Q: The target is the GrlR family regulatory protein from Salmonella enterica: MKDGIYTVVFKSNLQSVGEGIVVVNRGMIHGADIAFTIRGKITHPVMELDVHYYNQDIPSVLGMKEDYSLEMHCREREEGHYHFYGHVKGEPSLKLDAYAVYINSILK

The starting binder is a nanobody, numbered sequentially like the target: QVQLVESGGGLVQPGGRLRLSCAASGFTGTPLITQWYRQSPGTERELVAAILKRGGQTDYGDSVKGRFTISRDNAKTTVYLEMNSLKPEDTATYYCSAGLDRREYWGRGTQVTVSS

Modelled complex:
Amino acid sequence: MKDGIYTVVFKSNLQSVGEGIVVVNRGMIHGADIAFTIRGKITHPVMELDVHYYNQDIPSVLGMKEDYSLEMHCREREEGHYHFYGHVKGEPSLKLDAYAVYINSILK
Amino acid sequence: QVQLVESGGGLVQPGGRLRLSCAASGFTGTPLITQWYRQSPGTERELVAAILKRGGQTDYGDSVKGRFTISRDNAKTTVYLEMNSLKPEDTATYYCSAGLDRREYWGRGTQVTVSS
């Protein structure tokens, strides 16, 4: 996954949809939306992403009420297009799909 | 009230073509993502195609890439799925979904049958 700034649309199997921004830099991913931050190391075949729930006024797309981790797989669809899919760690019935699209480079 | 209505399904011979439509009403704007899914009896629902609001980016399932095309009209009220080179394996109920206002909405589905 090339370094850059990505827009992300994500949806859960609880019929919730959201959007956010992530930054990929040297194999690390950092991101946020209006309720959560996300941080992790990009690894294959599975990565673990830490989610911090900083804005409790906004309901979670996964129904979670506190911090959690995601176990996510990633596949490249086209250059700059990535599909992340997985679930909450320890809760395999809580599934998430995310579509990341490259939108800009990072400054050097 | 938000409503999605699929149309354009039917019976077609192998190698044929169909165009599915997903007409949206009651939406306050263009959905963040609109998708086509399909499901055959005894299987899990499978993503067929997606179109994103931002930049109009598209994505496809591996089994349909190169044969199917998702598009959105200028008024952004209808999303289409052009299906070419249809195979018996494409037989399924096709569902439209759309994400807006932190919610996902679904249509009732349209049947596509590919058989000689």
């Amino acid at each position: 996954m090339k370094d850059g700034i990505y827009t992300v649309v994500f949806k859960s199997n609880l019929q919730s949809v959201g959007e956010g921004i992530v930054v990929v830099n040297r194999g690390m991913i950092h991101g946020a939306d209006i309720a959560f931050t996300i941080r992790g190391k990009i690894t294959h075949p599975v990565m673990e992403l830490d989610v911090h729930y900083y804005n409790q006024d906004i309901p979670s797309v996964l129904g979670m009420k506190e911090d959690y981790s995601l176990e996510m797989h990633c596949r490249e669809r086209e250059e700059g297009h990535y599909h992340f899919y997985g679930h909450v760690k320890g809760e395999p019935s809580l599934k998430l799909d995310a579509y990341a699209v490259y939108i800009n480079s990072i400054l050097k | 009230q938000v409503q999605l209505v699929e149309s354009g399904g039917g019976l077609v011979q192998p190698g044929g073509r169909l165009r599915l439509s997903c007409a949206a009403s009651g939406f306050t704007g263009t959905p963040l993502i609109t998708q086509w899914y399909r499901q055959s009896p005894g299987t899990e629902r499978e993503l067929v195609a997606a179109i994103l609001k931002r930049g109009g980016q598209t994505d496809y399932g591996d089994s349909v890439k190169g044969r199917f095309t998702i598009s959105r009209d200028n008024a952004k009220t209808t999303v289409y799925l052009e299906m070419n080179s249809l195979k018996p394996e494409d037989t399924a109920t096709y569902y439209c979904s759309a994400g807006l206002d932190r919610r996902e909405y679904w249509g009732r589905g349209t049947q596509v049958t590919v058989s000689s």

A: All structures and binding effects here are model predictions, so experiments might show something different.

Q: Does Leu52Gly undermine what the starting binder already does well?

A: Yes, it is predicted to. Leu52 in CDR2 only grazes target Val9 and Val101, yet with glycine the binder has no reliable placement. Leucine may fill space or steady the loop.

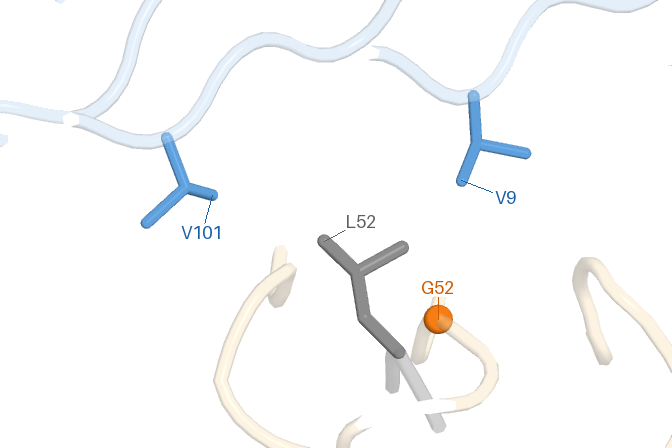
Leu52Gly near Val9 and Val101, with the old side chain gray, the new one orange and target residues blue. These views use one predicted model apiece and draw its polar contacts as dashes; the text follows the consensus of the predictions, so the two can differ.

Q: Are Leu32His and Gln57Thr together enhancing, neutral or detrimental for affinity?

A: Detrimental, as modelled. Leu32 in CDR1 lies against target Val9 and Glu19, while Gln57 in CDR2 hydrogen-bonds to target His81. The variant's position is uncertain, and either the polar ring or the shorter threonine could be responsible.

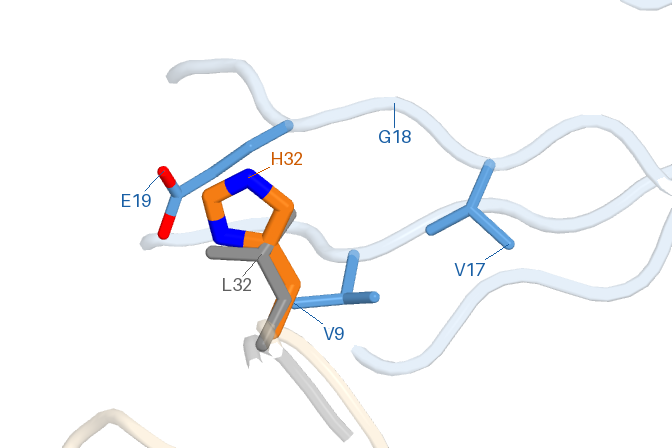
Leu32His beside target Val9, Val17, Gly18 and Glu19.

Q: What would you expect from Ile33Met, Arg54Gln and Asp59Ser?

A: Weaker predicted binding. Ile33 in CDR1 rests on target Val9 and Tyr99, while CDR2's Arg54 and Asp59 form salt bridges with target Glu19 and Arg77. No convincing complex emerges, perhaps because both charges are removed, though the methionine may contribute.

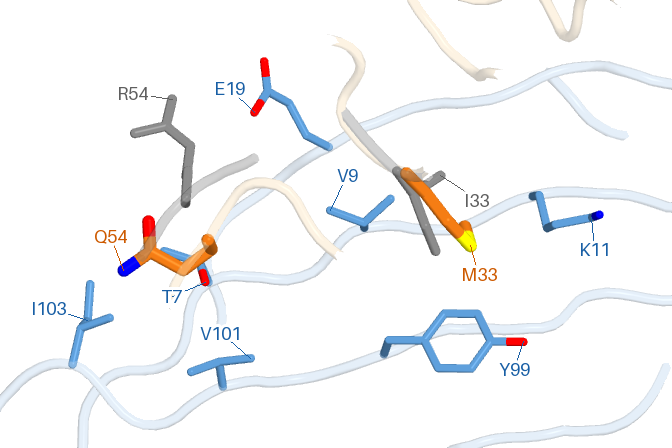
Ile33Met and Arg54Gln near target Thr7, Val9, Glu19 and Tyr99.

Q: Does Glu104Tyr undermine the existing interface?

A: Yes, the model says so, and the pose becomes uncertain. Glu104 in CDR3 makes a salt bridge with target Lys11 and backbone hydrogen bonding with target Gln15. Neutral tyrosine cannot replace that charge pairing.

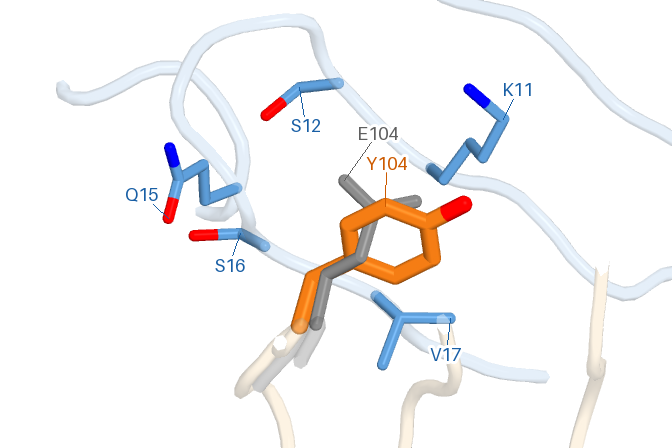
Glu104Tyr near target Lys11 and Gln15.

Q: How would you classify Lys53Asn, Gln57Tyr and Ser97Ala?

A: Enhancing, by prediction, so this becomes the parent sequence for further edits. Position 57 trades its hydrogen bond for ring contacts with target His81, Tyr99 and Val101, and the binder's Gly55 backbone now bonds to His81. Position 53 in CDR2 makes no lasting contact either way, and 97 in CDR3 loses a faint one with target Lys11. Tyrosine's broader coverage is a plausible cause, but it is not isolated.

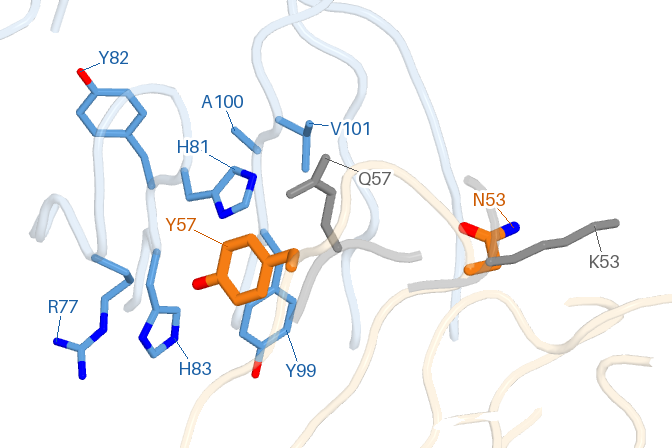
Gln57Tyr and Lys53Asn, with target His81, Tyr99 and Val101.

Q: What should Leu32Phe do?

A: Expect weaker binding, likely. Both side chains meet target Val9, Val17, Gly18 and Glu19, so the contacts do not explain the loss. The rigid ring may fit less comfortably.

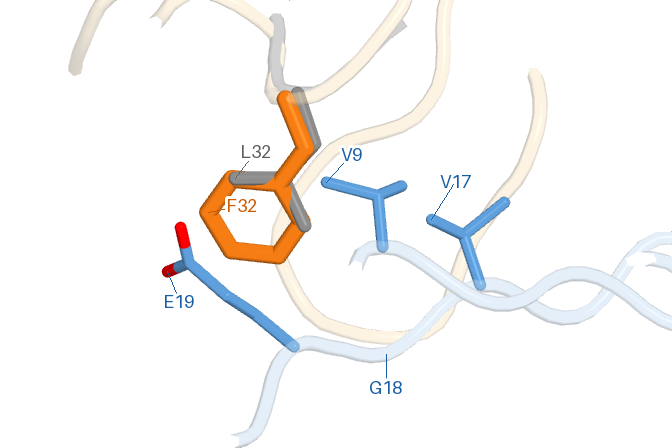
Leu32Phe beside target Val9, Val17, Gly18 and Glu19.

Q: Does Gly56Asn undermine the parent sequence?

A: No, it keeps pace in the predictions, though it is not adopted. Either residue at this CDR2 position just brushes target His81. The binder's Leu32 loses contact with target Val17 at no evident cost.

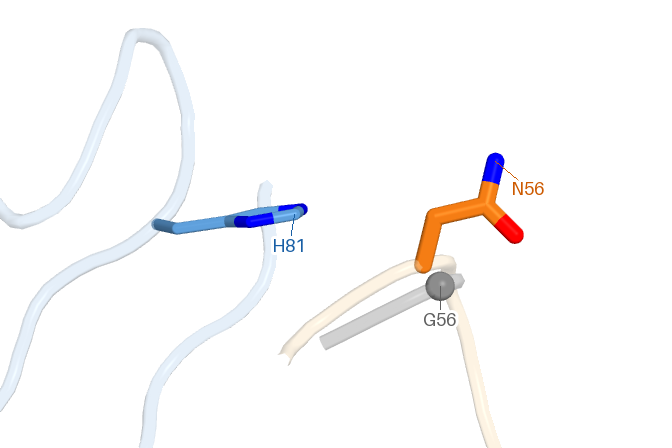
Gly56Asn near target His81.

Q: Is Ile33Trp enhancing, neutral or detrimental?

A: Strongly detrimental to predicted affinity, with no dependable pose. The space isoleucine occupies against target Val9 and Tyr99 is probably too tight for tryptophan's double ring.

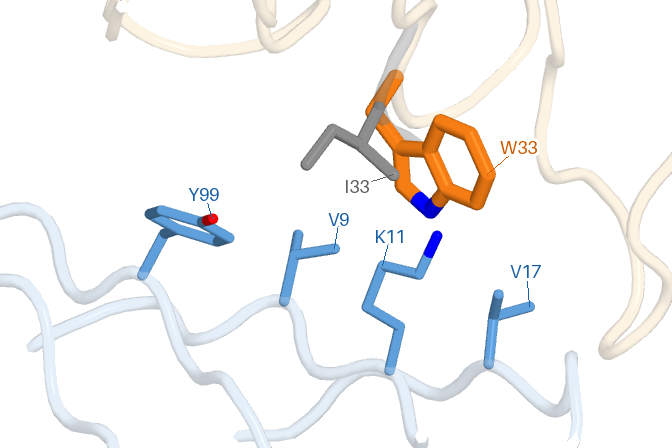
Ile33Trp among target Val9, Lys11, Val17 and Tyr99.

Q: What would you expect from Ile33Glu, Arg102Tyr and Glu104Leu?

A: Much weaker predicted binding, with no settled placement. The trial puts a charge where Ile33 meets target Val9 and Tyr99, removes the salt bridge to target Lys11, and replaces CDR3's Arg102, whose backbone pairs with target Val17. Their separate costs are unknown.

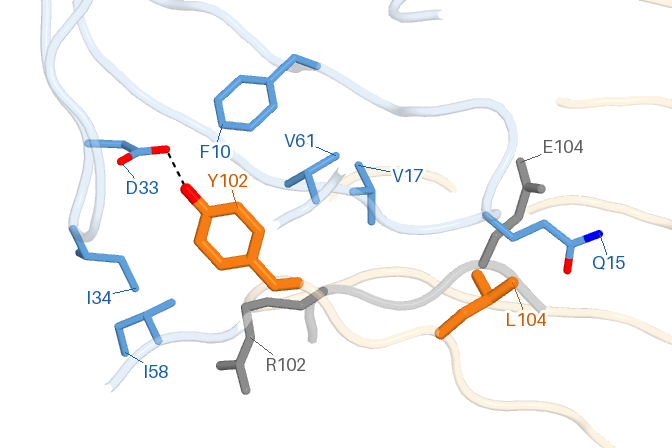
Arg102Tyr and Glu104Leu near target Gln15, Val17 and Ile58.

Q: Does Tyr57Arg undermine what the parent sequence does well?

A: Yes, according to the model. Arginine keeps contact with target His81 and Val101, adding a salt bridge to Glu78 and a hydrogen bond to Glu79's backbone. The binder's Tyr60 backbone also bonds to target Arg77. However, the contact with target Tyr99 and the bond from binder Gly55 to His81 disappear, suggesting that aromatic packing is worth more here than extra polar links.

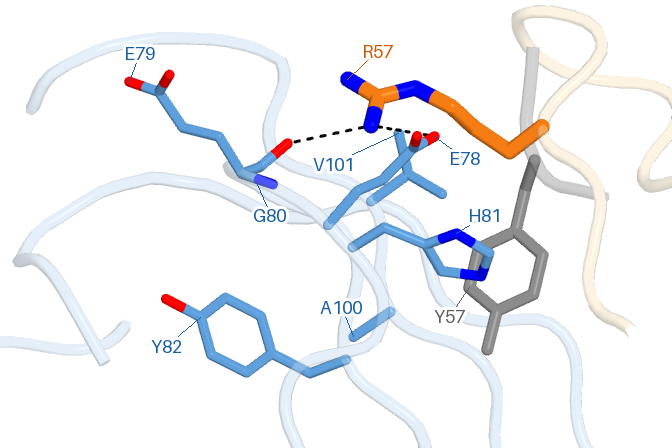
Tyr57Arg near target Glu78, Glu79, His81 and Val101.

Q: How do Leu32Ala, Ile33Glu and Asp59Glu together affect affinity?

A: They are predicted to be strongly detrimental, leaving the pose unresolved. Both hydrophobic contacts with target Val9 are altered, one shrunk and one charged, which seems costly. The partner of target Arg77 stays acidic but lengthens, and no edit can be blamed alone.

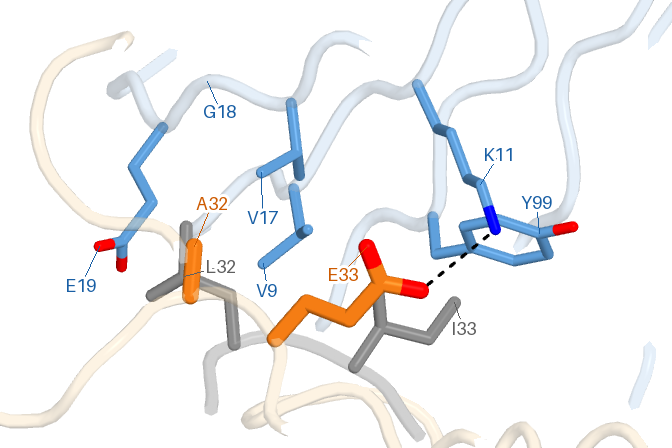
Leu32Ala and Ile33Glu near target Val9, Glu19 and Tyr99.

Q: What would Ile33Leu, Arg54Pro and Tyr57Phe bring?

A: Expect weaker binding. Leu33 meets target Lys11 instead of Val9 and Tyr99, and Pro54 gives up the contact with target Thr7 and the salt bridge to Glu19. Phe57 keeps tyrosine's partners and adds target Arg77 and Tyr82, but the binder's Leu32 and Gly55 lose their links to Val17 and His81. The losses apparently outweigh the gains.

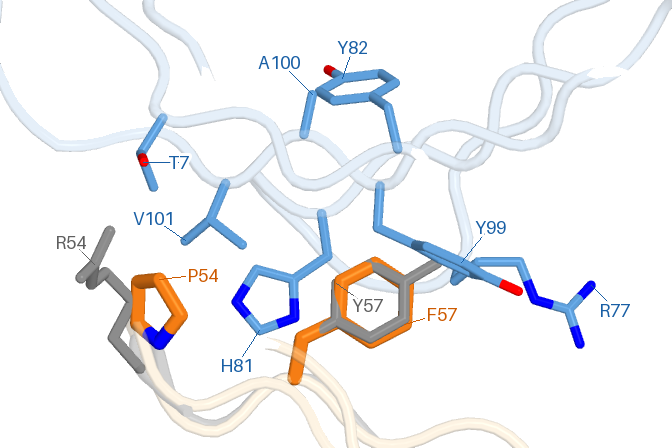
Tyr57Phe and Arg54Pro near target Thr7, His81, Tyr99 and Val101.

Q: Do Gly29Ser and Leu100Ala undermine the parent sequence?

A: No, they are predicted to build on it, and both are carried forward. Neither position, in CDR1 and CDR3 respectively, steadily touches the target before or after, and binder Leu32 loses target Val17. The contacts leave the gain unexplained.

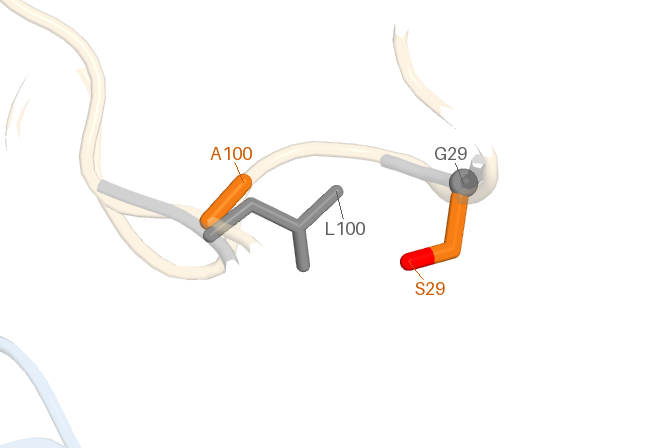
Gly29Ser and Leu100Ala, with no target residue close enough to draw.

Q: How would you classify Arg103His?

A: Neutral, as computed, so the parent sequence stays. Both CDR3 residues only skim target Gln15 and Val17, suggesting that arginine's charge matters little. Binder Tyr57 gains contact with target Tyr82 without clear benefit.

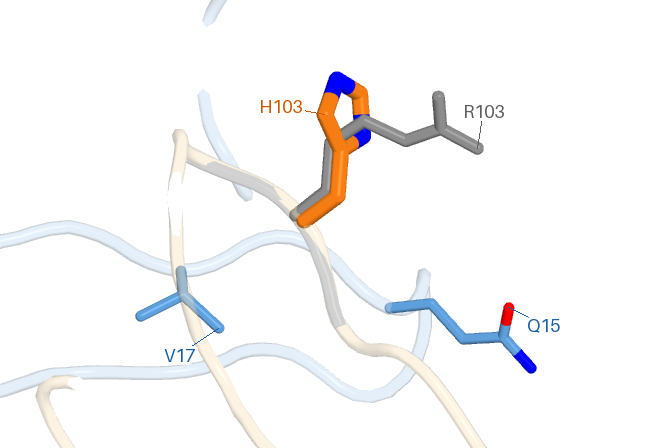
Arg103His near target Gln15 and Val17.

Q: What would you expect from Thr30Ile?

A: Stronger predicted binding, and the edit joins the parent sequence. Neither CDR1 residue holds a steady target contact, but binder Leu32 gains contact with target Gly18, and binder Arg54 with target Val9. Isoleucine may help by settling the neighboring loops.

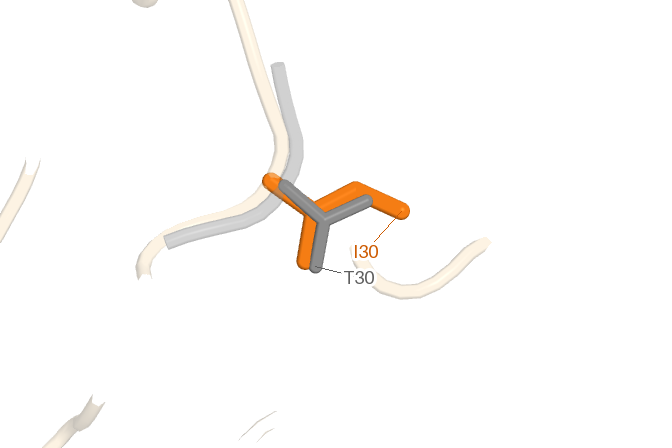
Thr30Ile, with no target residue close enough to draw.

Q: Does Arg103Pro undermine the interface?

A: Yes, severely in the predictions, and no trustworthy pose remains. Arginine hardly touches the target and histidine is tolerated, so the backbone is the likely problem. Proline may distort the stretch where binder Arg102 and Glu104 pair with target Val17 and Gln15.

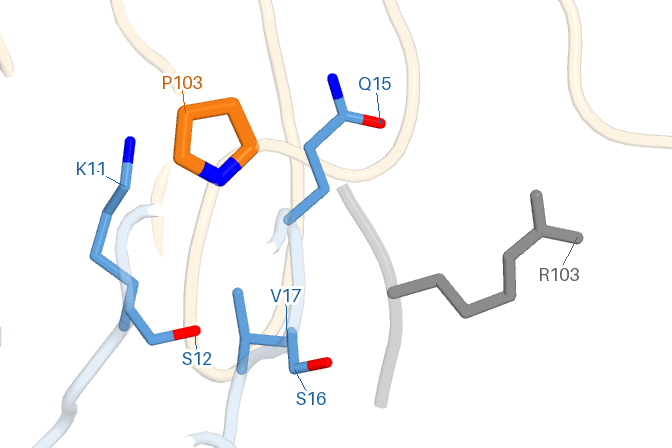
Arg103Pro, overlaid on the earlier design's pose, near target Gln15, Ser16 and Val17.

Q: Is Ile33Met alone enhancing, neutral or detrimental?

A: Detrimental, as modelled. Methionine keeps target Tyr99 but exchanges Val9 for Lys11. Isoleucine's compact, branched shape seems to suit this spot better.

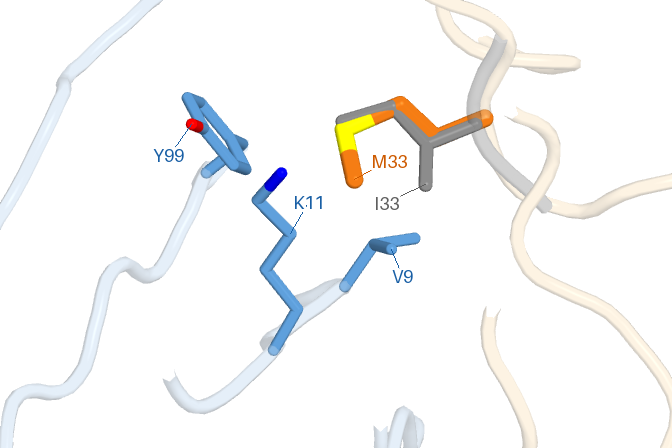
Ile33Met beside target Val9, Lys11 and Tyr99.

Q: Which design comes out best?

A: The one carrying Gly29Ser, Thr30Ile, Lys53Asn, Gln57Tyr, Ser97Ala and Leu100Ala. It has a confidently modelled interface and far better predicted binding than the start: QVQLVESGGGLVQPGGRLRLSCAASGFTSIPLITQWYRQSPGTERELVAAILNRGGYTDYGDSVKGRFTISRDNAKTTVYLEMNSLKPEDTATYYCAAGADRREYWGRGTQVTVSS

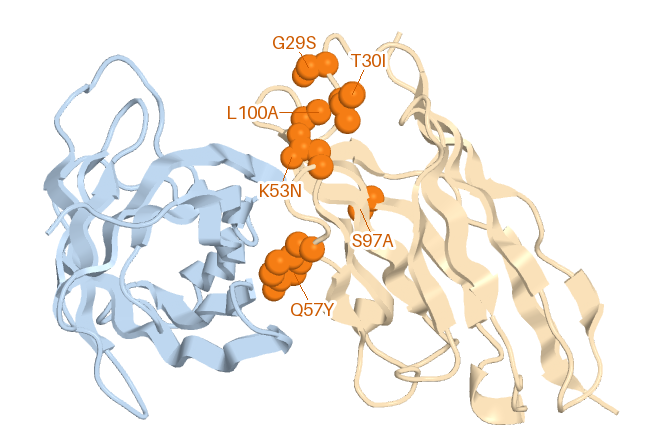
The final complex, with the target pale blue, the binder pale orange and side chains that differ from the start as orange spheres.

Q: What does this target want from a binder?

A: The predictions favor medium-sized aliphatic side chains around target Val9 and Tyr99, supplied by binder Leu32, Ile33 and Leu52, and an aromatic ring at binder position 57 across target His81, Tyr99 and Val101.

They also favor keeping the surrounding charge pairs: binder Arg54 with target Glu19, Asp59 with Arg77, and Glu104 with Lys11, although only Glu104 is changed alone. Binder Gln35 and Tyr37 also hydrogen-bond to Lys11, while the backbone at 102 and 104 pairs with target Val17 and Gln15.

Outside the direct contacts, they favor Ile30 and the combination of Ser29 and Ala100. They disfavor added bulk at 32 or 33, methionine at 33, glycine at 52, arginine at 57, loss of the acid at 104, and proline at 103.